Interviewer: The target is an HTH-type transcriptional regulator from Thermococcaceae: MWMRARTERRKFIEIVERIMVRWGYTATDGKVYAILLLSNRPMTIAELAKETGLSRSSISVALSRLVREYLVTCRREGRTKYFTAVPAFLEKFLRQPRETLEREVRPLEKIVEAMIEKSDDEMRGRLEAILNDLKKLECVLERIIRLEEEESECLTSS

The starting design is an 85-residue minibinder: PSAGLRELLRELRKLYREARRRGEDLVASLVRVARFYASQARSLEDFMREFRENFNADIRAQLSRAEYEAYERILALAERIAREQ

How does it sit?

Designer: Its second helix lies across the target's Tyr70 and Glu91. The first helix reaches the target's Glu148 and Glu151, the third meets a strand at Thr73 to Arg75, and the fifth also touches Tyr70. All structures and outcomes here are computed, not measured, so real binding may differ.

Interviewer: Is binding enhanced by giving the binder asparagine in place of Arg17, glutamate in place of Asp25 and valine in place of Leu30?

Designer: No, predicted binding is diminished. Position 17 loses its salt bridge to the target's Glu151, and position 25 leaves the target's Arg95 for the like-charged Glu91. Either could hurt. The start remains the reference, our best design so far.

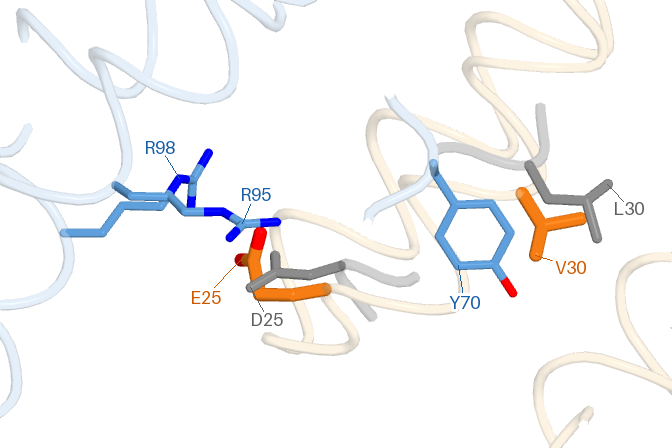
Glutamate in place of Asp25 and valine in place of Leu30 near the target's Tyr70 and Arg95, with old side chains gray, new ones orange and target residues blue. Dashes in these pictures mark polar contacts in a single prediction; the description keeps to bonds found in a majority of the models.

Interviewer: Would glycine in place of Ala28, proline in place of Leu30 and aspartate in place of Glu67 hurt the binder's grip?

Designer: Yes, predicted binding weakens greatly, and the mutant cannot be placed reliably. Glycine and proline both disfavor helices, so the second helix may be disrupted.

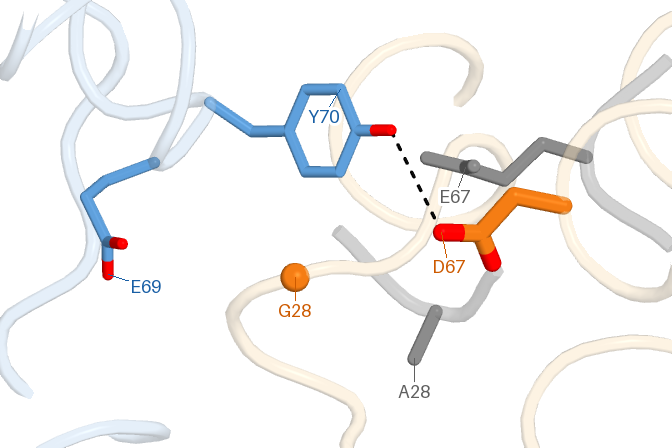
Aspartate in place of Glu67 and glycine in place of Ala28, with the target's Glu69 and Tyr70.

Interviewer: Does methionine in place of Arg17, with lysine in place of Arg20, compromise binding?

Designer: No, it's a predicted improvement, and becomes the reference. Met17 trades a salt bridge for packing against the target's Glu148 and Glu149. Lys20 still pairs with that Glu148 but sits clear of the target's Arg95, perhaps easing repulsion.

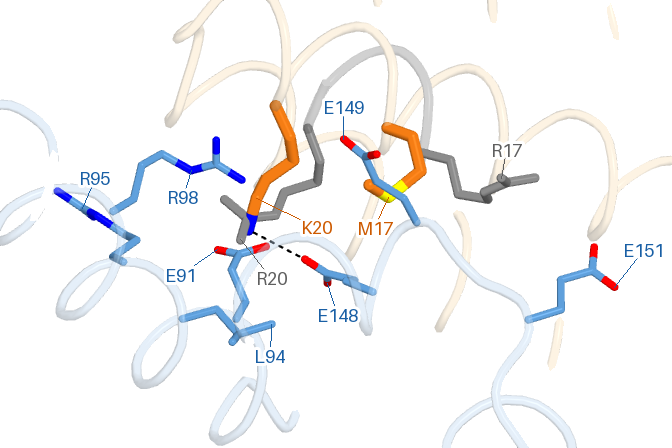
Lysine in place of Arg20 and methionine in place of Arg17, with the target's Arg95, Glu148 and Glu149.

Interviewer: Imagine the reference with lysine in place of Ser29 and arginine in place of Gln62. How would affinity compare?

Designer: Predicted affinity is comparable. On the second helix, Lys29 swaps a hydrogen bond to the target's Glu91 for a salt bridge to its Glu69, possibly offset by its nearby Lys92 and Arg95. Position 62 makes no lasting contact.

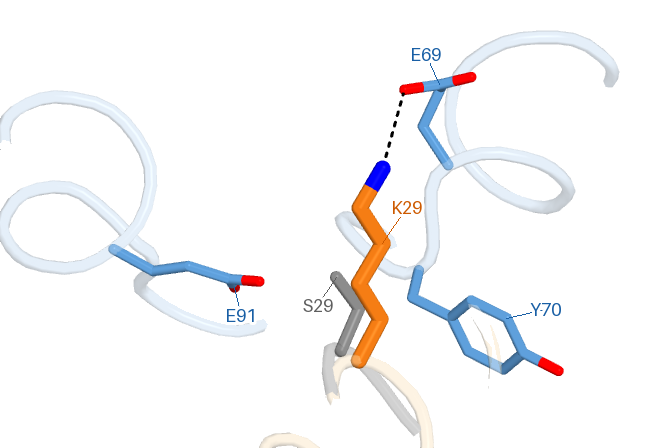
Lysine in place of Ser29, with the target's Glu69, Tyr70 and Glu91.

Interviewer: Is binding enhanced by lysine in place of Met17 and phenylalanine in place of Glu67?

Designer: No, it's predicted to fall sharply, and no dependable arrangement emerges. Phenylalanine cannot keep Glu67's hydrogen bond to the target's Tyr70, though either edit could be responsible.

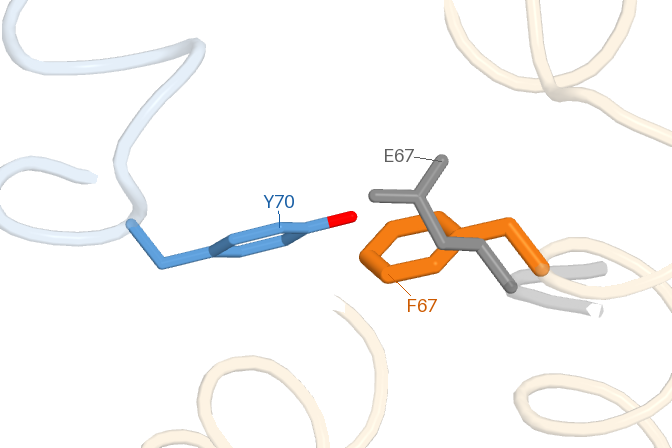
Phenylalanine in place of Glu67 beside the target's Tyr70, with the mutant laid onto the earlier design's pose.

Interviewer: Would arginine in place of Met17 and tyrosine in place of Leu26 hurt the grip?

Designer: No, they're expected to improve it, and both carry forward. Arg17 regains its salt bridge to the target's Glu151. Where leucine touched only the target's Tyr70, the larger Tyr26 also lies against its Arg68 and hydrogen-bonds to its Glu69.

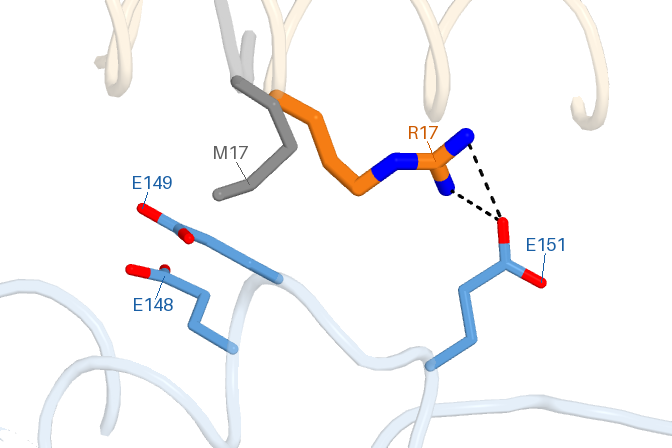
Arginine in place of Met17, with the target's Glu148, Glu149 and Glu151.

Interviewer: Does phenylalanine in place of Arg13, with arginine in place of Lys20, compromise binding?

Designer: Yes, severely, in the prediction. On the first helix, Phe13 gains contact with the target's Thr156, and Arg20 pairs with its Glu148. Packing against its Val86 and Arg75 decreases elsewhere, but the contacts don't clearly explain so large a drop.

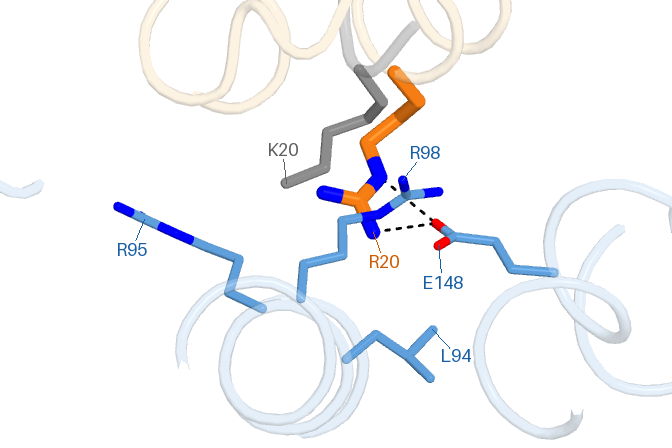
Arginine in place of Lys20, with the target's Arg98 and Glu148.

Interviewer: Suppose arginine in place of Lys20 comes instead with arginine in place of Tyr26. How would affinity compare?

Designer: Predicted affinity is lower than the reference's. Arg20 again pairs with the target's Glu148. Arg26 forms a salt bridge to the target's Glu69 but loses the ring's packing, and its charge may sit poorly beside the target's Arg68.

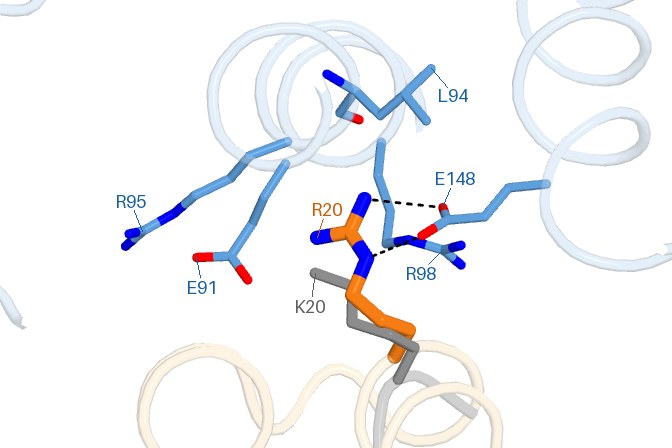
Arginine in place of Lys20, with the target's Leu94, Arg98 and Glu148.

Interviewer: Is binding enhanced by tyrosine in place of Val33, arginine in place of Asn54 and glycine in place of Asn56?

Designer: No, modelled binding is diminished. Tyr33 adds a hydrogen bond to the target's Val72 backbone, but Arg54 leaves the target's Arg75, Gly56 has no steady contact, and the binder's Tyr37 loses its bond to the target's Thr73. The fit along that strand may suffer.

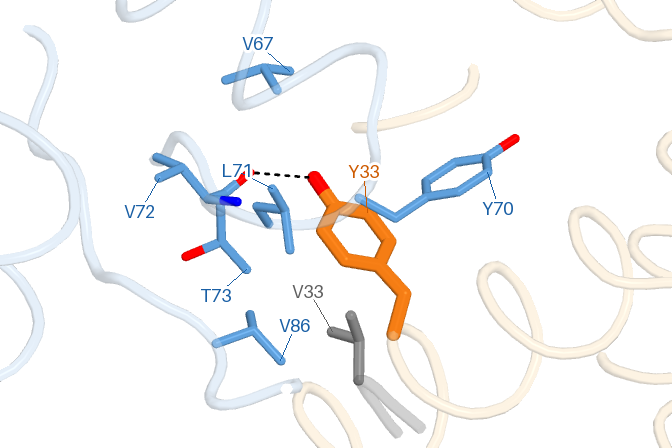
Tyrosine in place of Val33, with the target's Tyr70, Val72, Thr73 and Val86.

Interviewer: Would isoleucine in place of Arg21 and aspartate in place of Glu67 hurt the grip?

Designer: No, binding is expected to hold steady, so the reference stays. Ile21 rests against the target's Glu149. The shorter Asp67 loses a salt bridge to the target's Arg68 but preserves the hydrogen bond to its Tyr70.

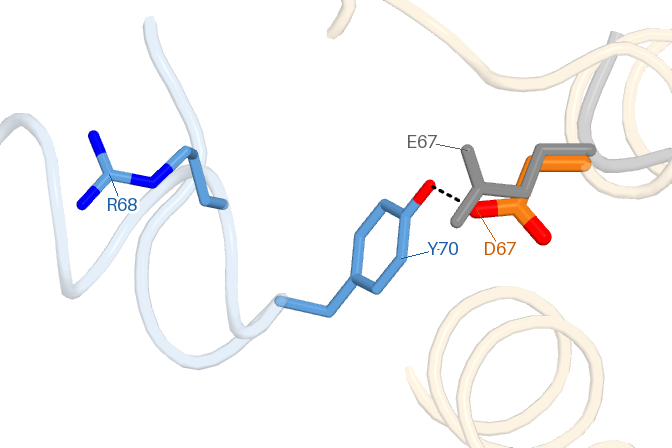
Aspartate in place of Glu67, with the target's Arg68 and Tyr70.

Interviewer: Do aspartate in place of Ser29, leucine in place of Arg32 and tyrosine in place of Glu50 compromise binding?

Designer: Yes, the predicted loss is large. Positions 29 and 32 give up their polar bonds to the target's Glu91, and position 50 its salt bridge to the target's Arg75. Asp29's new pairing with the target's Lys92 and Arg95 apparently cannot compensate.

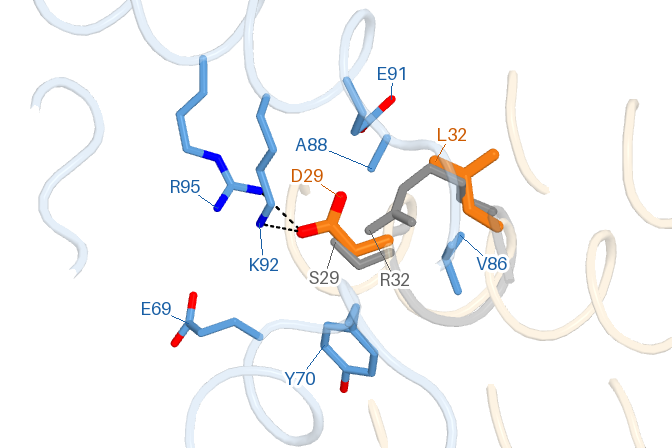
Aspartate in place of Ser29 and leucine in place of Arg32, with the target's Glu91, Lys92 and Arg95.

Interviewer: Picture tyrosine in place of Lys20, methionine in place of Val33 and phenylalanine in place of Leu63. How would affinity compare?

Designer: Computed affinity is lower. Tyr20 and Met33 touch more of the target, while Phe63 only grazes it. However, the binder's Asp58 loses salt bridges to the target's Arg76 and Lys81, which may outweigh the added packing.

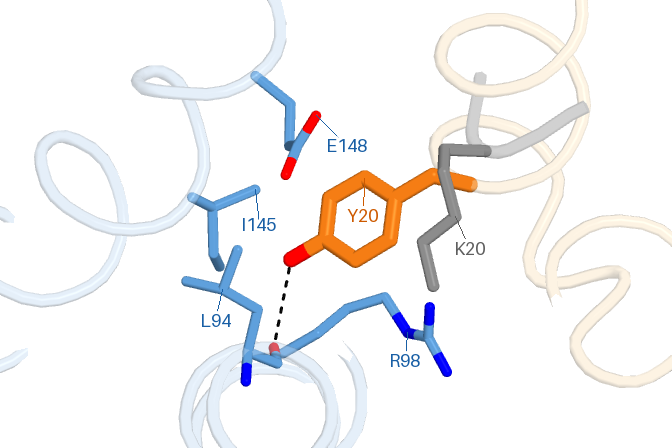
Tyrosine in place of Lys20, with the target's Leu94, Arg98, Ile145 and Glu148.

Interviewer: Is binding enhanced by valine in place of Lys20 and serine in place of Tyr26?

Designer: No, it's predicted to be essentially unaltered. Ser26 gives up the ring's contacts, while Val20 removes a positive charge near the target's Arg98. Those effects might cancel.

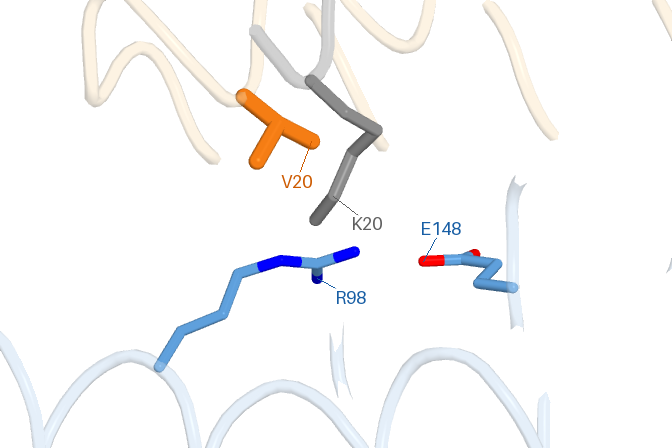
Valine in place of Lys20, with the target's Arg98 and Glu148.

Interviewer: Would isoleucine in place of Arg32 and glutamine in place of Glu67 hurt the grip?

Designer: Yes, they're expected to weaken it. Ile32 cannot reproduce arginine's bonds to the target's Glu91 and Tyr70 backbone, and Gln67 loses the salt bridge to the target's Arg68. The tolerated Asp67 mutant also lacks that bridge, which points toward position 32.

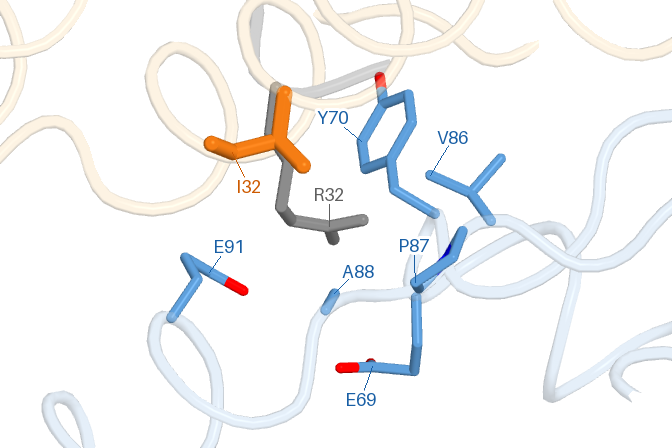
Isoleucine in place of Arg32, with the target's Tyr70, Ala88 and Glu91.

Interviewer: Do arginine in place of Lys20, valine in place of Phe55 and methionine in place of Leu63 compromise binding?

Designer: No, this is a predicted improvement and the new reference. Arg20 bonds to the target's Leu94 backbone and Glu148. In the binder's loops, Val55 withdraws from the target's Tyr70, and Met63 only brushes it. Arg20 also appears in losing mutants, so it can't take sole credit.

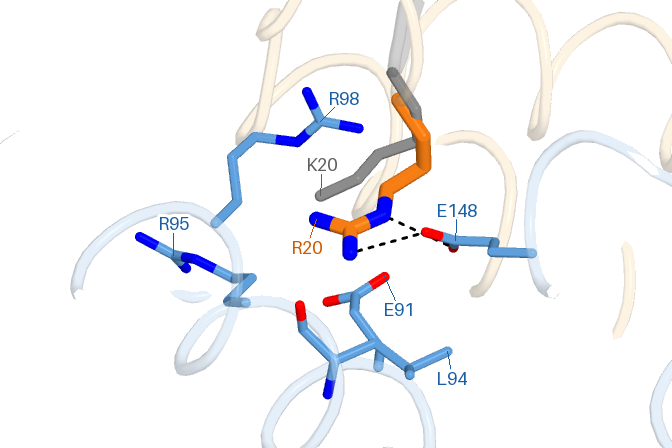
Arginine in place of Lys20, with the target's Leu94, Arg95, Arg98 and Glu148.

Interviewer: Imagine only isoleucine in place of Tyr37 and glycine in place of Asn56. How would affinity compare?

Designer: It's predicted to be lower. The edits remove hydrogen bonds to the target's Thr73 and Cys74 backbone, respectively, probably loosening the hold on that strand.

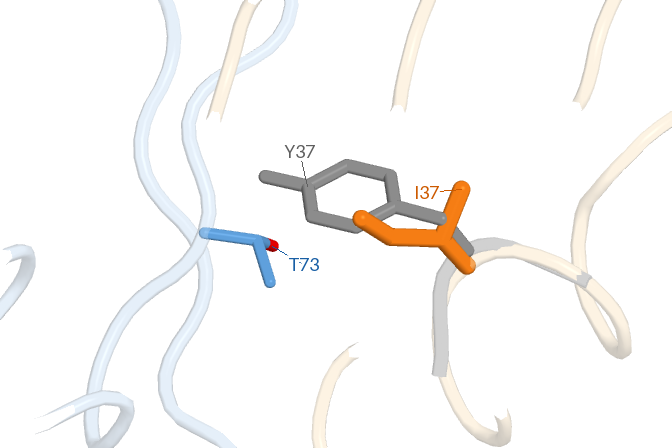
Isoleucine in place of Tyr37 beside the target's Thr73, with the old binder laid onto the new pose.

Interviewer: Is binding enhanced by tyrosine in place of Arg13 and valine in place of Phe36?

Designer: No, predicted binding is greatly diminished. Tyr13 loses arginine's glancing contacts, and the smaller Val36 no longer reaches the target's Pro87. The binder's Tyr16 also leaves the target's Glu91. Both mutants at position 13 fare badly, so that edit may contribute.

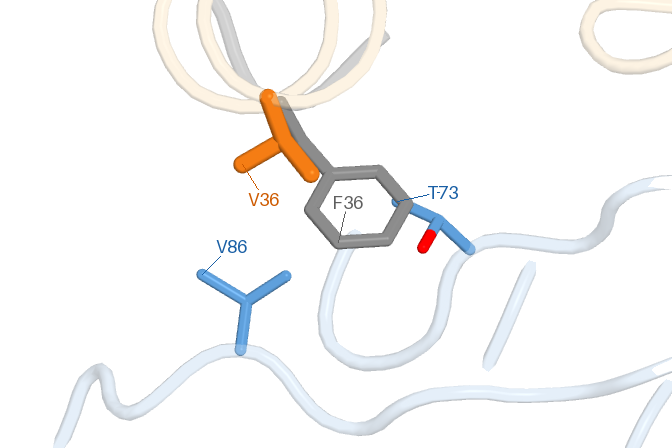
Valine in place of Phe36 near the target's Thr73 and Val86, with the old binder laid onto the new pose.

Interviewer: Would tyrosine in place of Leu30 and aspartate in place of Asn54 hurt the grip?

Designer: Yes, modelled binding weakens greatly. Tyr30 still meets the target's Tyr70, while Asp54 shifts its packing from the target's Arg75 to Thr73. These contacts don't explain the size of the loss.

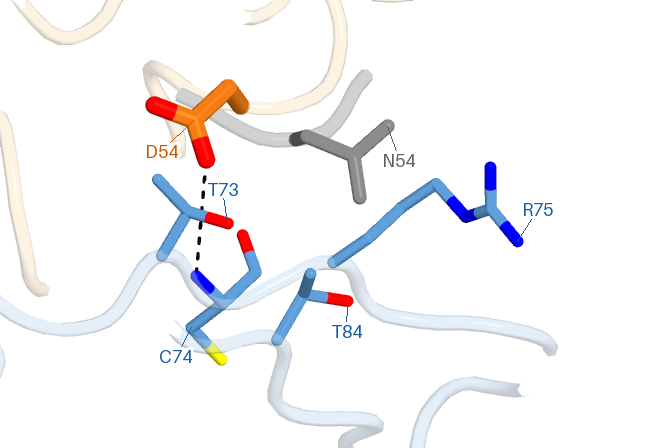
Aspartate in place of Asn54, with the target's Thr73, Cys74 and Arg75.

Interviewer: Which design comes out best?

Designer: The one with tyrosine in place of Leu26, valine in place of Phe55 and methionine in place of Leu63, with positions 17 and 20 back at arginine. It's predicted to bind far better than the start: PSAGLRELLRELRKLYREARRRGEDYVASLVRVARFYASQARSLEDFMREFRENVNADIRAQMSRAEYEAYERILALAERIAREQ

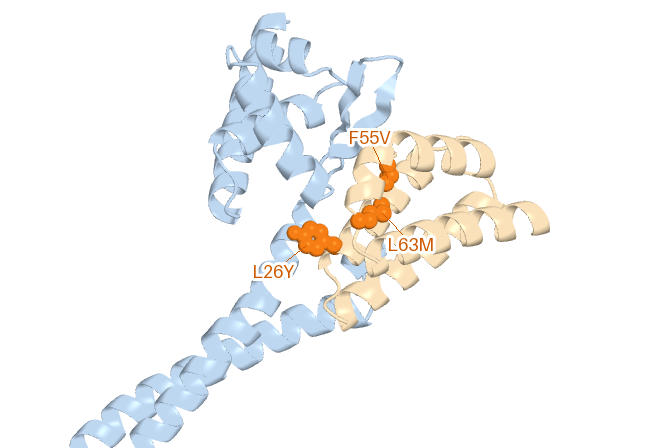
The final complex, with the target pale blue, the binder pale orange and side chains that differ from the start as orange spheres.

Interviewer: What does this target want from a binder?

Designer: The edits come in groups, so individual roles are inferred. The predictions favor surrounding the target's Tyr70 with tyrosine at binder position 26, modest hydrophobic side chains at 30 and 33, and an acid at 67. They favor the binder's Tyr16, Ser29 and Arg32 bonding to the target's Glu91, and the binder's Phe36 covering the target's Val86 and Pro87.

Along the target's strands, they favor hydrogen bonds from the binder's Tyr37, Asn54 and Asn56, and salt bridges from its Glu50 and Asp58. Arginines at 17 and 20 suit the target's Glu151 and Glu148, though both positions accept alternatives. The predictions disfavor helix breakers in the second helix, aromatic rings at 13, 30 or 67, extra bulk at 33, and hydrophobic replacements for the binder's Arg32.